The target was a MoaD/ThiS family protein from an unclassified Sphingomonas.

Target sequence: MTSVLFFGHLADRLGRQIDVPVDGATTVAEIRRELAARGEGFAELSDPRIRISVDQAIVGEDHPVPADAEVAFLPILSGG

Starting antibody Fv, numbered sequentially along each chain: VH: QVQLVQSGGGVVQPGRSLKLSCLASGYTFTNRFMNWVKQRPGRGLEWIGRIKPKSGETHYNQDFKDRFTISRDKSKNTLYLQMNSLRPEDTAVYYCARTVHLNFHDWGQGTLVTVSS VL: DIQMTQSPSTLSASVGDRVTITCKASENIDEFLSWYQQKPGKAPKLLIYGASSLQTGVPSRFSGSGSGTDFTLTISSLQPDDFATYYCGQNLEYPRTFGQGTKVEVK

This is the structural model for those sequences.
């Protein structure tokens, strides 16, 4: 299981954290796609402007997601 | 209130070992990554590494990974830094720090380690 | 590794002055930069995260700006409590790296 965290307005809509099953081949792109497919508030997770961290490092879509990872969806911060 | 209380420092001879402790309270210990940061006298900050307290998985700055080991005891809410084969350049204040939102949000008070003959 | 370079290394100022400290990253770090304040004998204290977001409890005279490689910490009107050393740190990747520090001292 990987912990998926949401921040900012994402947390307000989706809650602070969910657990997602992963295997050794899971990537960031797959996590984004699987969550976005849940629909409703999850659909906005497909927006590429939302940054993703794995174990508190900002990563690209091809980055692996280990089973004990922390994955965070980081909305665009104002003022930048 | 989050508190990080450090202990285990002191004066040691070159080539010896030392284990530093960082006792955490005021939050669920397994919910946040923990870090060690080095600061030599009159110098800046140098990140040593971090640990996921839940799994024990670590990631190190390459400059430290051959001699320093980060560990924890979940039952004691305590983070450790094992320092081996100590050298004079390891003389520094060592901080433990808790990560929140990618940032070093909470810091221990620091532990002085002095390596000299 | 991403190198962080601060300017100036030392700054002499008086109470009431506007103080500006800059931090330059060796490569693009987007907005993933934090500012820390450290007083002698004390641990660092988080001031600013995400380049411009003020940490809870930090006085509003502190502000941060910038993205990419060039960042600024500003103190709009320096107070006696603000004489300290300031560090920037990048949070984009491992290893975490810090600027060398800027000491703000009494003129």
């Amino acid at each position: 299981m990987t912990s998926v965290l949401f921040f900012g307005h994402l947390a307000d809509r989706l809650g602070r954290q969910i657990d997602v099953p992963v295997d050794g081949a899971t990537t960031v792109a797959e996590i984004r796609r699987e969550l976005a497919a849940r629909g409703e508030g999850f659909a906005e997770l497909s927006d590429p402007r939302i940054r993703i961290s794995v174990d508190q490092a900002i990563v690209g879509e091809d980055h692996p997601v280990p089973a004990d990872a922390e994955v965070a969806f980081l909305p665009i911060l104002s003022g930048g | 209130q989050v508190q990080l209380v450090q202990s285990g420092g002191g004066v040691v001879q070159p080539g010896r070992s030392l284990k530093l402790s960082c006792l955490a309270s005021g939050y669920t210990f397994t919910n946040r990554f923990m870090n060690w940061v080095k600061q030599r006298p009159g110098r800046g900050l140098e990140w040593i590494g971090r640990i996921k307290p839940k799994s024990g998985e670590t990631h190190y700055n390459q400059d430290f990974k051959d001699r320093f080991t980060i560990s924890r005891d979940k039952s004691k809410n305590t983070l450790y830094l094992q320092m081996n084969s100590l050298r004079p350049e390891d003389t520094a204040v060592y901080y433990c720090a808790r990560t929140v939102h990618l940032n070093f949000h909470d810091w221990g008070q620091g532990t002085l380690v002095t390596v000299s003959s | 590794d991403i190198q962080m370079t601060q300017s100036p290394s030392t700054l002499s100022a008086s109470v009431g002055d506007r103080v500006t400290i800059t931090c330059k990253a060796s490569e693009n770090i987007d907005e993933f930069l934090s500012w820390y304040q450290q007083k002698p004998g004390k641990a660092p204290k988080l001031l600013i995260y995400g380049a411009s977001s003020l940490q809870t409890g930090v006085p509003s005279r502190f502000s941060g700006s910038g993205s990419g490689t060039d960042f600024t910490l500003t103190i709009s009107s320096l107070q006696p409590d603000d004489f300290a050393t300031y560090y920037c740190g990048q949070n984009l990747e491992y290893p975490r790296t810090f600027g060398q520090g800027t000491k703000v001292e009494v003129k």

All structures and effects on binding described here were computed, and none was measured.

## Round 1

VH p.Arg32Ala + p.His101Phe was predicted to be tolerated, without gain. Alanine removed a positive charge near target Arg16, while VH Phe101 extended the histidine's contact with target Phe7 to Leu74 and Pro75. These seemingly helpful changes did not explain the flat result. The starting design remained the running best.

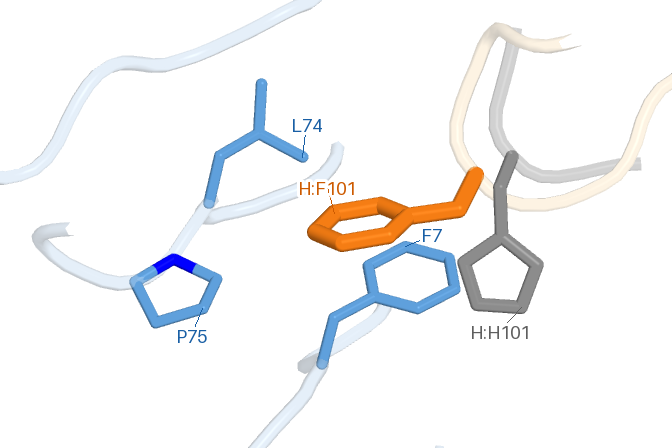
VH p.His101Phe beside target Phe7, Leu74 and Pro75, with the old side chain gray, the new one orange and target residues blue. These views use one predicted model apiece and draw its polar contacts as dashes; the text goes by what most predictions agree on, which may be fewer bonds.

## Round 2

VH p.Phe33Tyr + p.Lys52Tyr was strongly disfavored by the calculation and was discarded. VH Phe33 in CDR-H1 had rested against target Asp55, Gln56 and Glu70. VH Lys52 in CDR-H2 had formed a salt bridge with target Asp55 and a hydrogen bond to the Asp68 backbone. The variant could not be placed reliably, although losing a positive charge beside this acidic patch was a plausible cost.

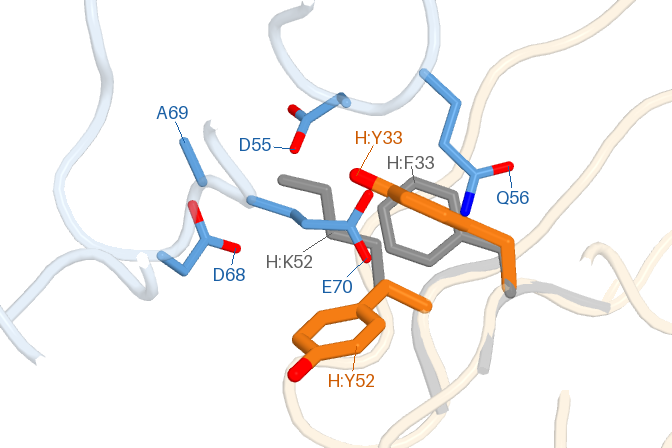
VH p.Phe33Tyr + p.Lys52Tyr laid onto the earlier design's pose, near target Asp55, Gln56, Asp68 and Glu70.

## Round 3

With VH p.Glu57His + VL p.Phe32Ile, predicted affinity fell. The histidine replaced an acid near target Asp55 and hydrogen-bonded to Asp68. In CDR-L1, however, isoleucine only grazed target Arg51 and Ile58, which the aromatic ring had covered. The lost packing may have outweighed the new bond, and neither mutation was kept.

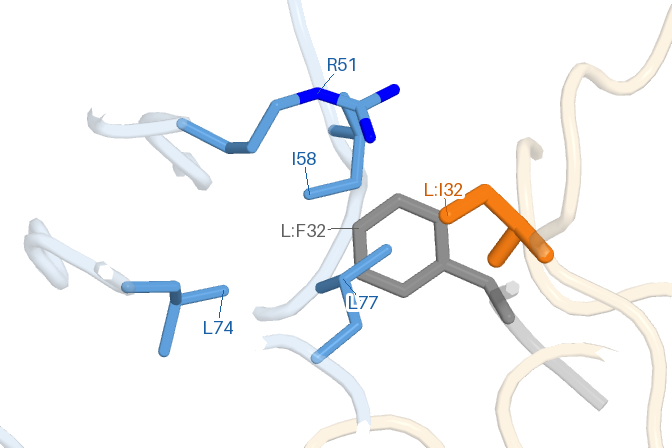
VL p.Phe32Ile with target Arg51, Ile58, Leu74 and Leu77.

## Round 4

VH p.Ser55Phe + VL p.Asn91Gln left predicted binding about the same and was not adopted. VH Phe55 lay against target Asp68, whereas the serine had made no lasting contact. VL Gln91, like the asparagine, only brushed target Gln56, adding an equally faint touch on Ile58.

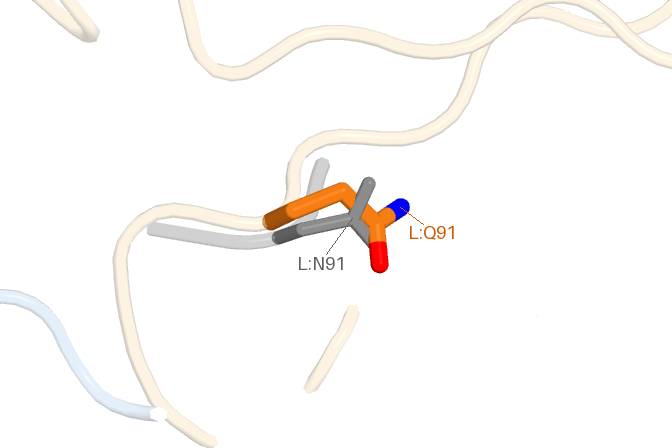
VL p.Asn91Gln, with no target residue close enough to be drawn.

## Round 5

VH p.Glu57Thr + p.Val100Thr was predicted to boost binding and became the running best. In CDR-H2, VH Glu57 had held a negative charge near target Asp55. Threonine removed it and hydrogen-bonded to target Asp68, plausibly exchanging repulsion for attraction. Neither residue at VH position 100, in CDR-H3, made steady target contact, but a contribution there could not be excluded.

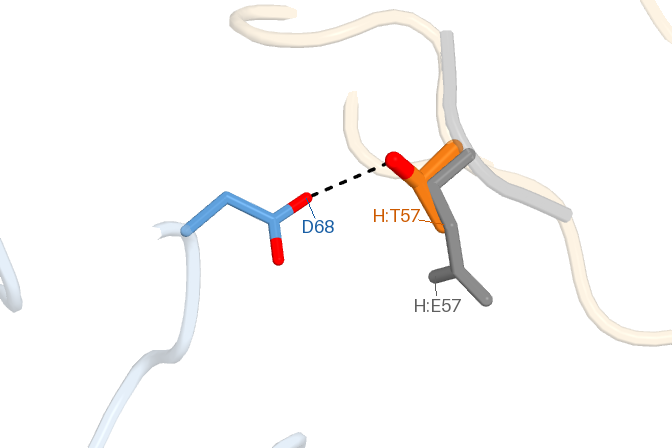
VH p.Glu57Thr beside target Asp68.

## Round 6

After VH p.His101Val + VL p.Arg96Lys, the modelled interface improved, and both mutations joined the running best. VH Val101 preserved the packing against target Phe7, and VL Lys96 in CDR-L3 preserved the hydrogen bond to the target Gln56 backbone. Nearby, VL Tyr94 lost its packing against that glutamine. The contacts thus offered no clear reason for the gain.

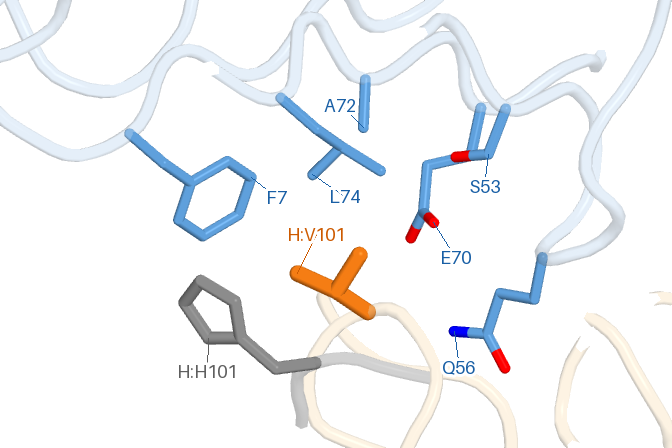
VH p.His101Val among target Phe7, Ser53, Gln56 and Leu74.

## Round 7

The reversions VH p.Thr100Val + VL p.Lys96Arg were predicted to diminish binding, so the running best stood. VH position 100 still lacked a steady partner, and arginine bonded to the target Gln56 backbone just as lysine had. The decline was not evident from the contacts and could not be assigned to either mutation.

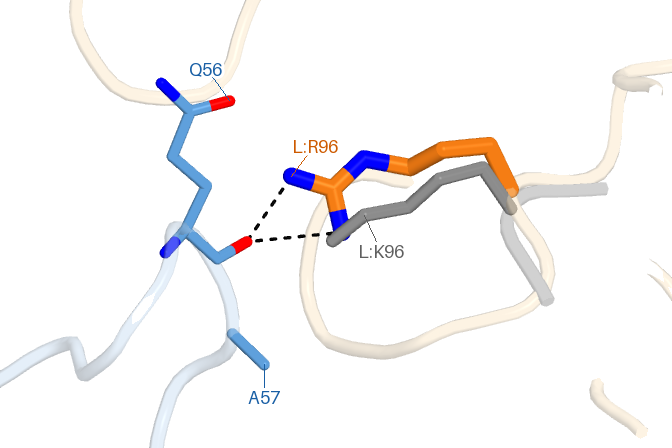
VL p.Lys96Arg beside target Gln56 and Ala57.

## Round 8

VH p.Thr57Lys + p.Val101His was predicted to be severely damaging and was dropped. VH His101 still contacted target Phe7, and VH Lys57 replaced the threonine's hydrogen bond to target Asp68 with packing and a salt bridge. However, VH Lys52 and VH Ser55 stopped packing against that aspartate, and the former lost its bond to the aspartate's backbone. The new lysine may have displaced its neighbors, a reminder that an added salt bridge can come at the expense of existing contacts.

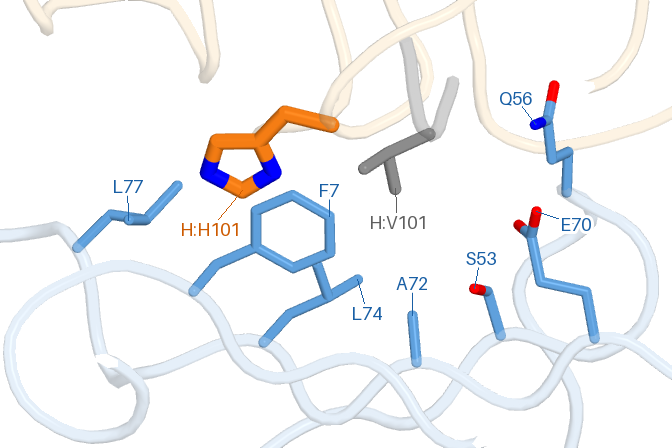
VH p.Val101His among target Phe7, Ser53, Gln56 and Leu74.

## Round 9

With VH p.Phe33Leu + VL p.Asn91Ile, the modelled interface deteriorated sharply, and the pair was rejected. Leucine retained contact with target Asp55 and Gln56 but no longer reached Glu70, while VH Lys52 lost its bond to the target Asp68 backbone. VL position 91 stayed at the fringe of target Gln56. The broad phenylalanine ring may have covered this surface better than a branched side chain could.

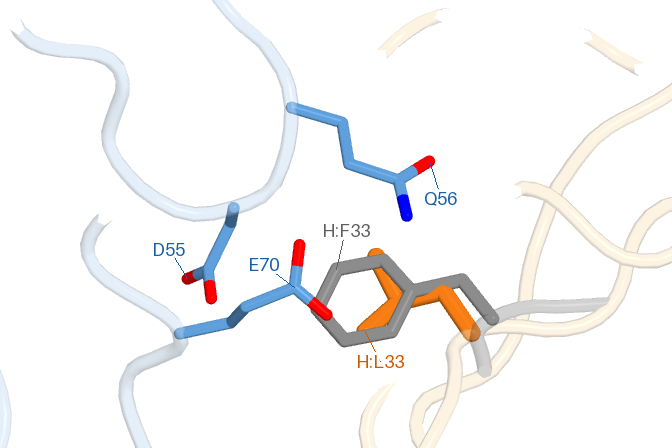
VH p.Phe33Leu against target Asp55, Gln56 and Glu70.

## Round 10

On introduction of VH p.Thr99Ser + VL p.Leu92Ile, predicted affinity rose, and the variant became the running best. VH Thr99 had hydrogen-bonded to target Gln56; serine did so too and added a backbone hydrogen bond. VL Ile92 retained the leucine's packing and backbone-to-backbone bond with target Ile58.

Elsewhere in CDR-H3, VH Val101 gained contact with target Ser53 and Gln56, and VH Leu102 exchanged target Gln56 for Phe7. Removing the threonine's methyl group may have let the loop settle closer, although neither mutation was tested alone.

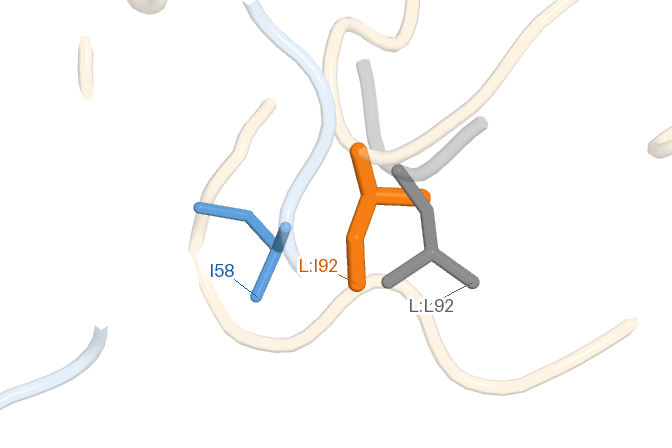
VL p.Leu92Ile beside target Ile58.

## Round 11

VH p.Ser55Thr + VL p.Phe32Ser was disfavored by the calculation and set aside. VH Ser55 had by now acquired packing and a hydrogen bond with target Asp68, and threonine reproduced both. VL Phe32 had covered target Arg51, Ile58 and Leu74, whereas serine scarcely reached Ile58. The salt bridge from VL Glu31 to target Arg51 also disappeared. As in round 3, losing the ring was the likelier cause.

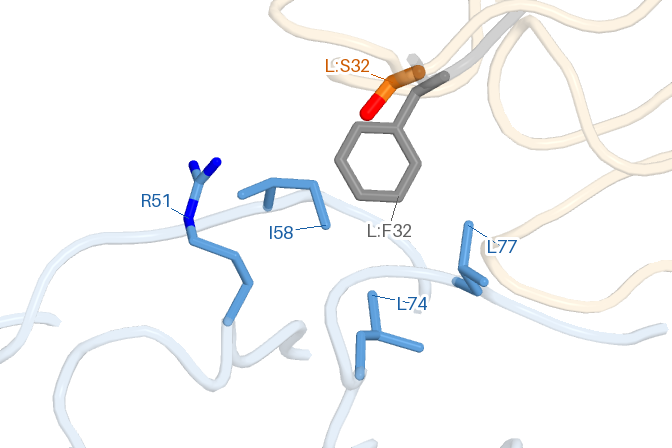
VL p.Phe32Ser with target Arg51, Ile58, Leu74 and Leu77.

## Round 12

VH p.Ser99Ile + VL p.Ile92Val was predicted to diminish binding greatly and was not retained. VL Val92 maintained the interactions with target Ile58, but VH Ile99 offered target Gln56 only packing in place of hydrogen bonds. VH Val101 lost target Ser53, Gln56 and Leu74, while VH Leu102 gained Gln56 and Ile58. A bulky nonpolar residue probably disturbed the seating of CDR-H3.

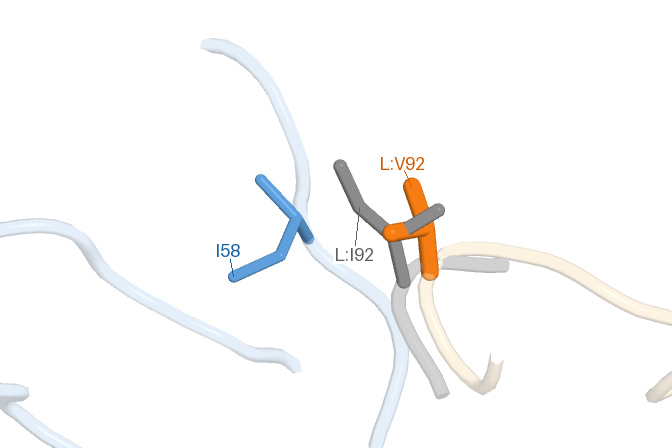
VL p.Ile92Val beside target Ile58.

## Round 13

VH p.Thr57Ser + VL p.Lys96Arg was neutral in the calculation, leaving the running best unchanged. Serine lost the hydrogen bond to target Asp68, while arginine kept the bond to the target Gln56 backbone. VL Glu31 lost its salt bridge, but VH Thr100, VH Leu102 and VL Tyr94 gained packing against target Phe7, Leu74 and Gln56, respectively, perhaps in compensation. Tolerance of arginine here hinted that VH p.Thr100Val had been the costlier mutation in round 7.

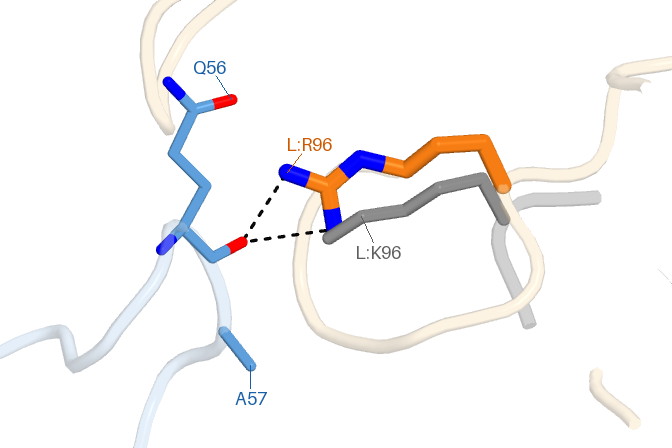
VL p.Lys96Arg near target Gln56 and Ala57.

## Round 14

VL p.Phe32Tyr + p.Tyr94His was predicted to be tolerated but no better, and was not carried forward. VL Tyr32 kept the ring's contacts and added target Leu77. VL Tyr94 had bonded to the target Asp55 backbone and leaned on Ala57, whereas histidine only skimmed that loop. VH Leu102 gained target Leu74, and VL Glu31 lost its salt bridge. Gains and losses may have cancelled.

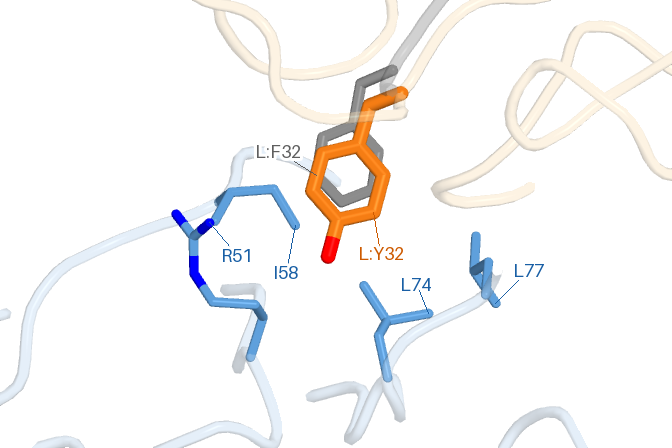
VL p.Phe32Tyr with target Arg51, Ile58, Leu74 and Leu77.

## Round 15

With VH p.Thr100Val + VL p.Tyr94Leu, predicted affinity fell steeply, and the running best stood. No dependable binding geometry emerged, so the new contacts were unknown. Leucine lacked the tyrosine's capacity to bond to the target Asp55 backbone, but losing that bond had been tolerated in round 14. VH Thr100 had hardly contacted target Gln56, yet valine there again accompanied a decline, suggesting an indirect effect on loop shape.

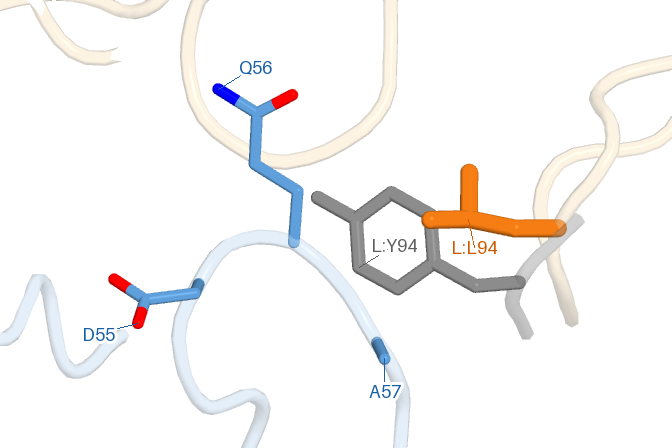
VL p.Tyr94Leu with target Asp55, Gln56 and Ala57.

## Round 16

VH p.Val101Leu + VL p.Asn91Glu was predicted to be damaging and was discarded. Leucine kept target Phe7 and Leu74 but lost Ser53 and Gln56. VH Leu102 shifted from target Phe7 to Gln56 and Ile58, and VL Phe32 lost target Leu74. The longer side chain may have fitted less snugly. VL Glu91 remained marginal to target Gln56, although its new charge could also have carried a cost.

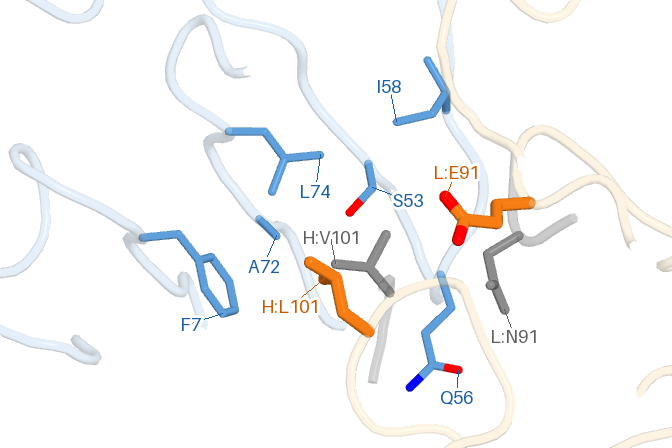
VH p.Val101Leu + VL p.Asn91Glu among target Phe7, Ser53, Gln56, Ile58 and Leu74.

## Round 17

After VH p.Phe33Arg + p.Ser55Leu, the modelled interface deteriorated severely, and neither mutation was kept. Arginine still met target Gln56, formed a salt bridge with Asp55 and bonded to the Asp68 backbone, but lost the ring's packing against Asp55 and Glu70. Leucine touched target Asp68 without the serine's hydrogen bond. VH Lys52 also lost its packing there, and VL Glu31 its salt bridge. As in round 8, an added positive charge apparently did not repay the disruption.

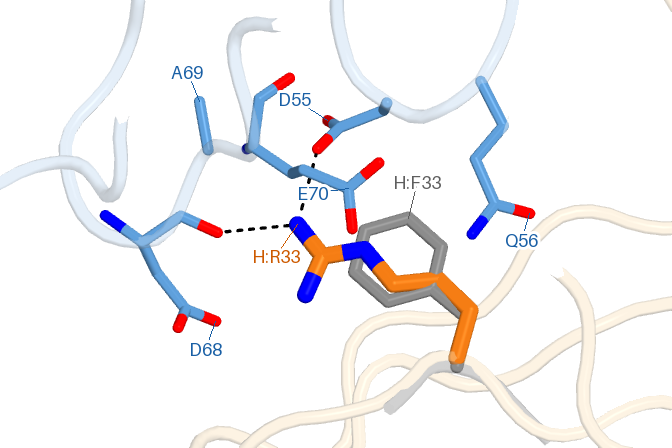
VH p.Phe33Arg among target Asp55, Gln56, Asp68 and Glu70.

## The final design

The best design overall came from round 10 and was strongly favored over the start by the calculation. It carried VH p.Glu57Thr + p.Thr99Ser + p.Val100Thr + p.His101Val and VL p.Leu92Ile + p.Arg96Lys.

Final sequence: VH: QVQLVQSGGGVVQPGRSLKLSCLASGYTFTNRFMNWVKQRPGRGLEWIGRIKPKSGTTHYNQDFKDRFTISRDKSKNTLYLQMNSLRPEDTAVYYCARSTVLNFHDWGQGTLVTVSS VL: DIQMTQSPSTLSASVGDRVTITCKASENIDEFLSWYQQKPGKAPKLLIYGASSLQTGVPSRFSGSGSGTDFTLTISSLQPDDFATYYCGQNIEYPKTFGQGTKVEVK

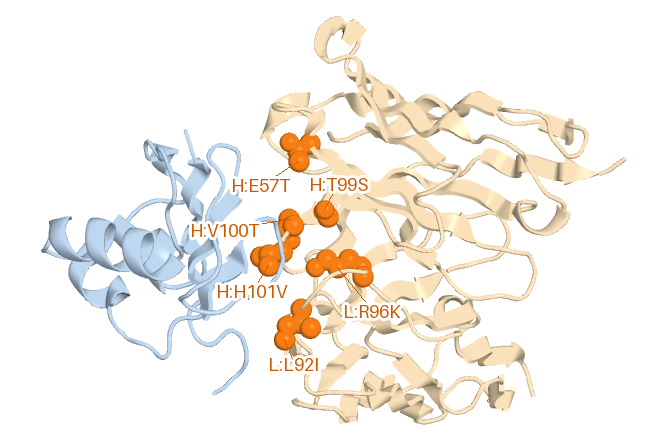
The whole final complex, with the target pale blue, the binder pale orange and side chains that differ from the start as orange spheres.

Because mutations came in pairs, preferences at single positions remained inferences. Against the target's acidic Asp55, Asp68 and Glu70, the predictions favored the ring of VH Phe33, the positive charge of VH Lys52, and small hydroxyl side chains at VH positions 55 and 57. Around target Gln56 and the strand residues Phe7, Ser53 and Leu74, they favored compact CDR-H3 side chains: hydrogen-bonding VH Ser99, polar VH Thr100 and nonpolar VH Val101, with VH Leu102 covering target Phe7 and Leu77.

In VL, the predictions favored an aromatic ring at position 32, with VL Asp30 and Glu31 pairing with target Arg51. Aliphatic VL Ile92 and the hydrogen-bond donors VL Tyr94 and Lys96 held the target's loop backbone at Ile58, Asp55 and Gln56, respectively.

The calculation disfavored variants that replaced VH Phe33, removed the ring at VL position 32, put bulk at VH position 99, lengthened VH Val101 or restored VH Val100. It also disfavored those that crowded extra positive charge into the acidic patch, even when a new salt bridge formed.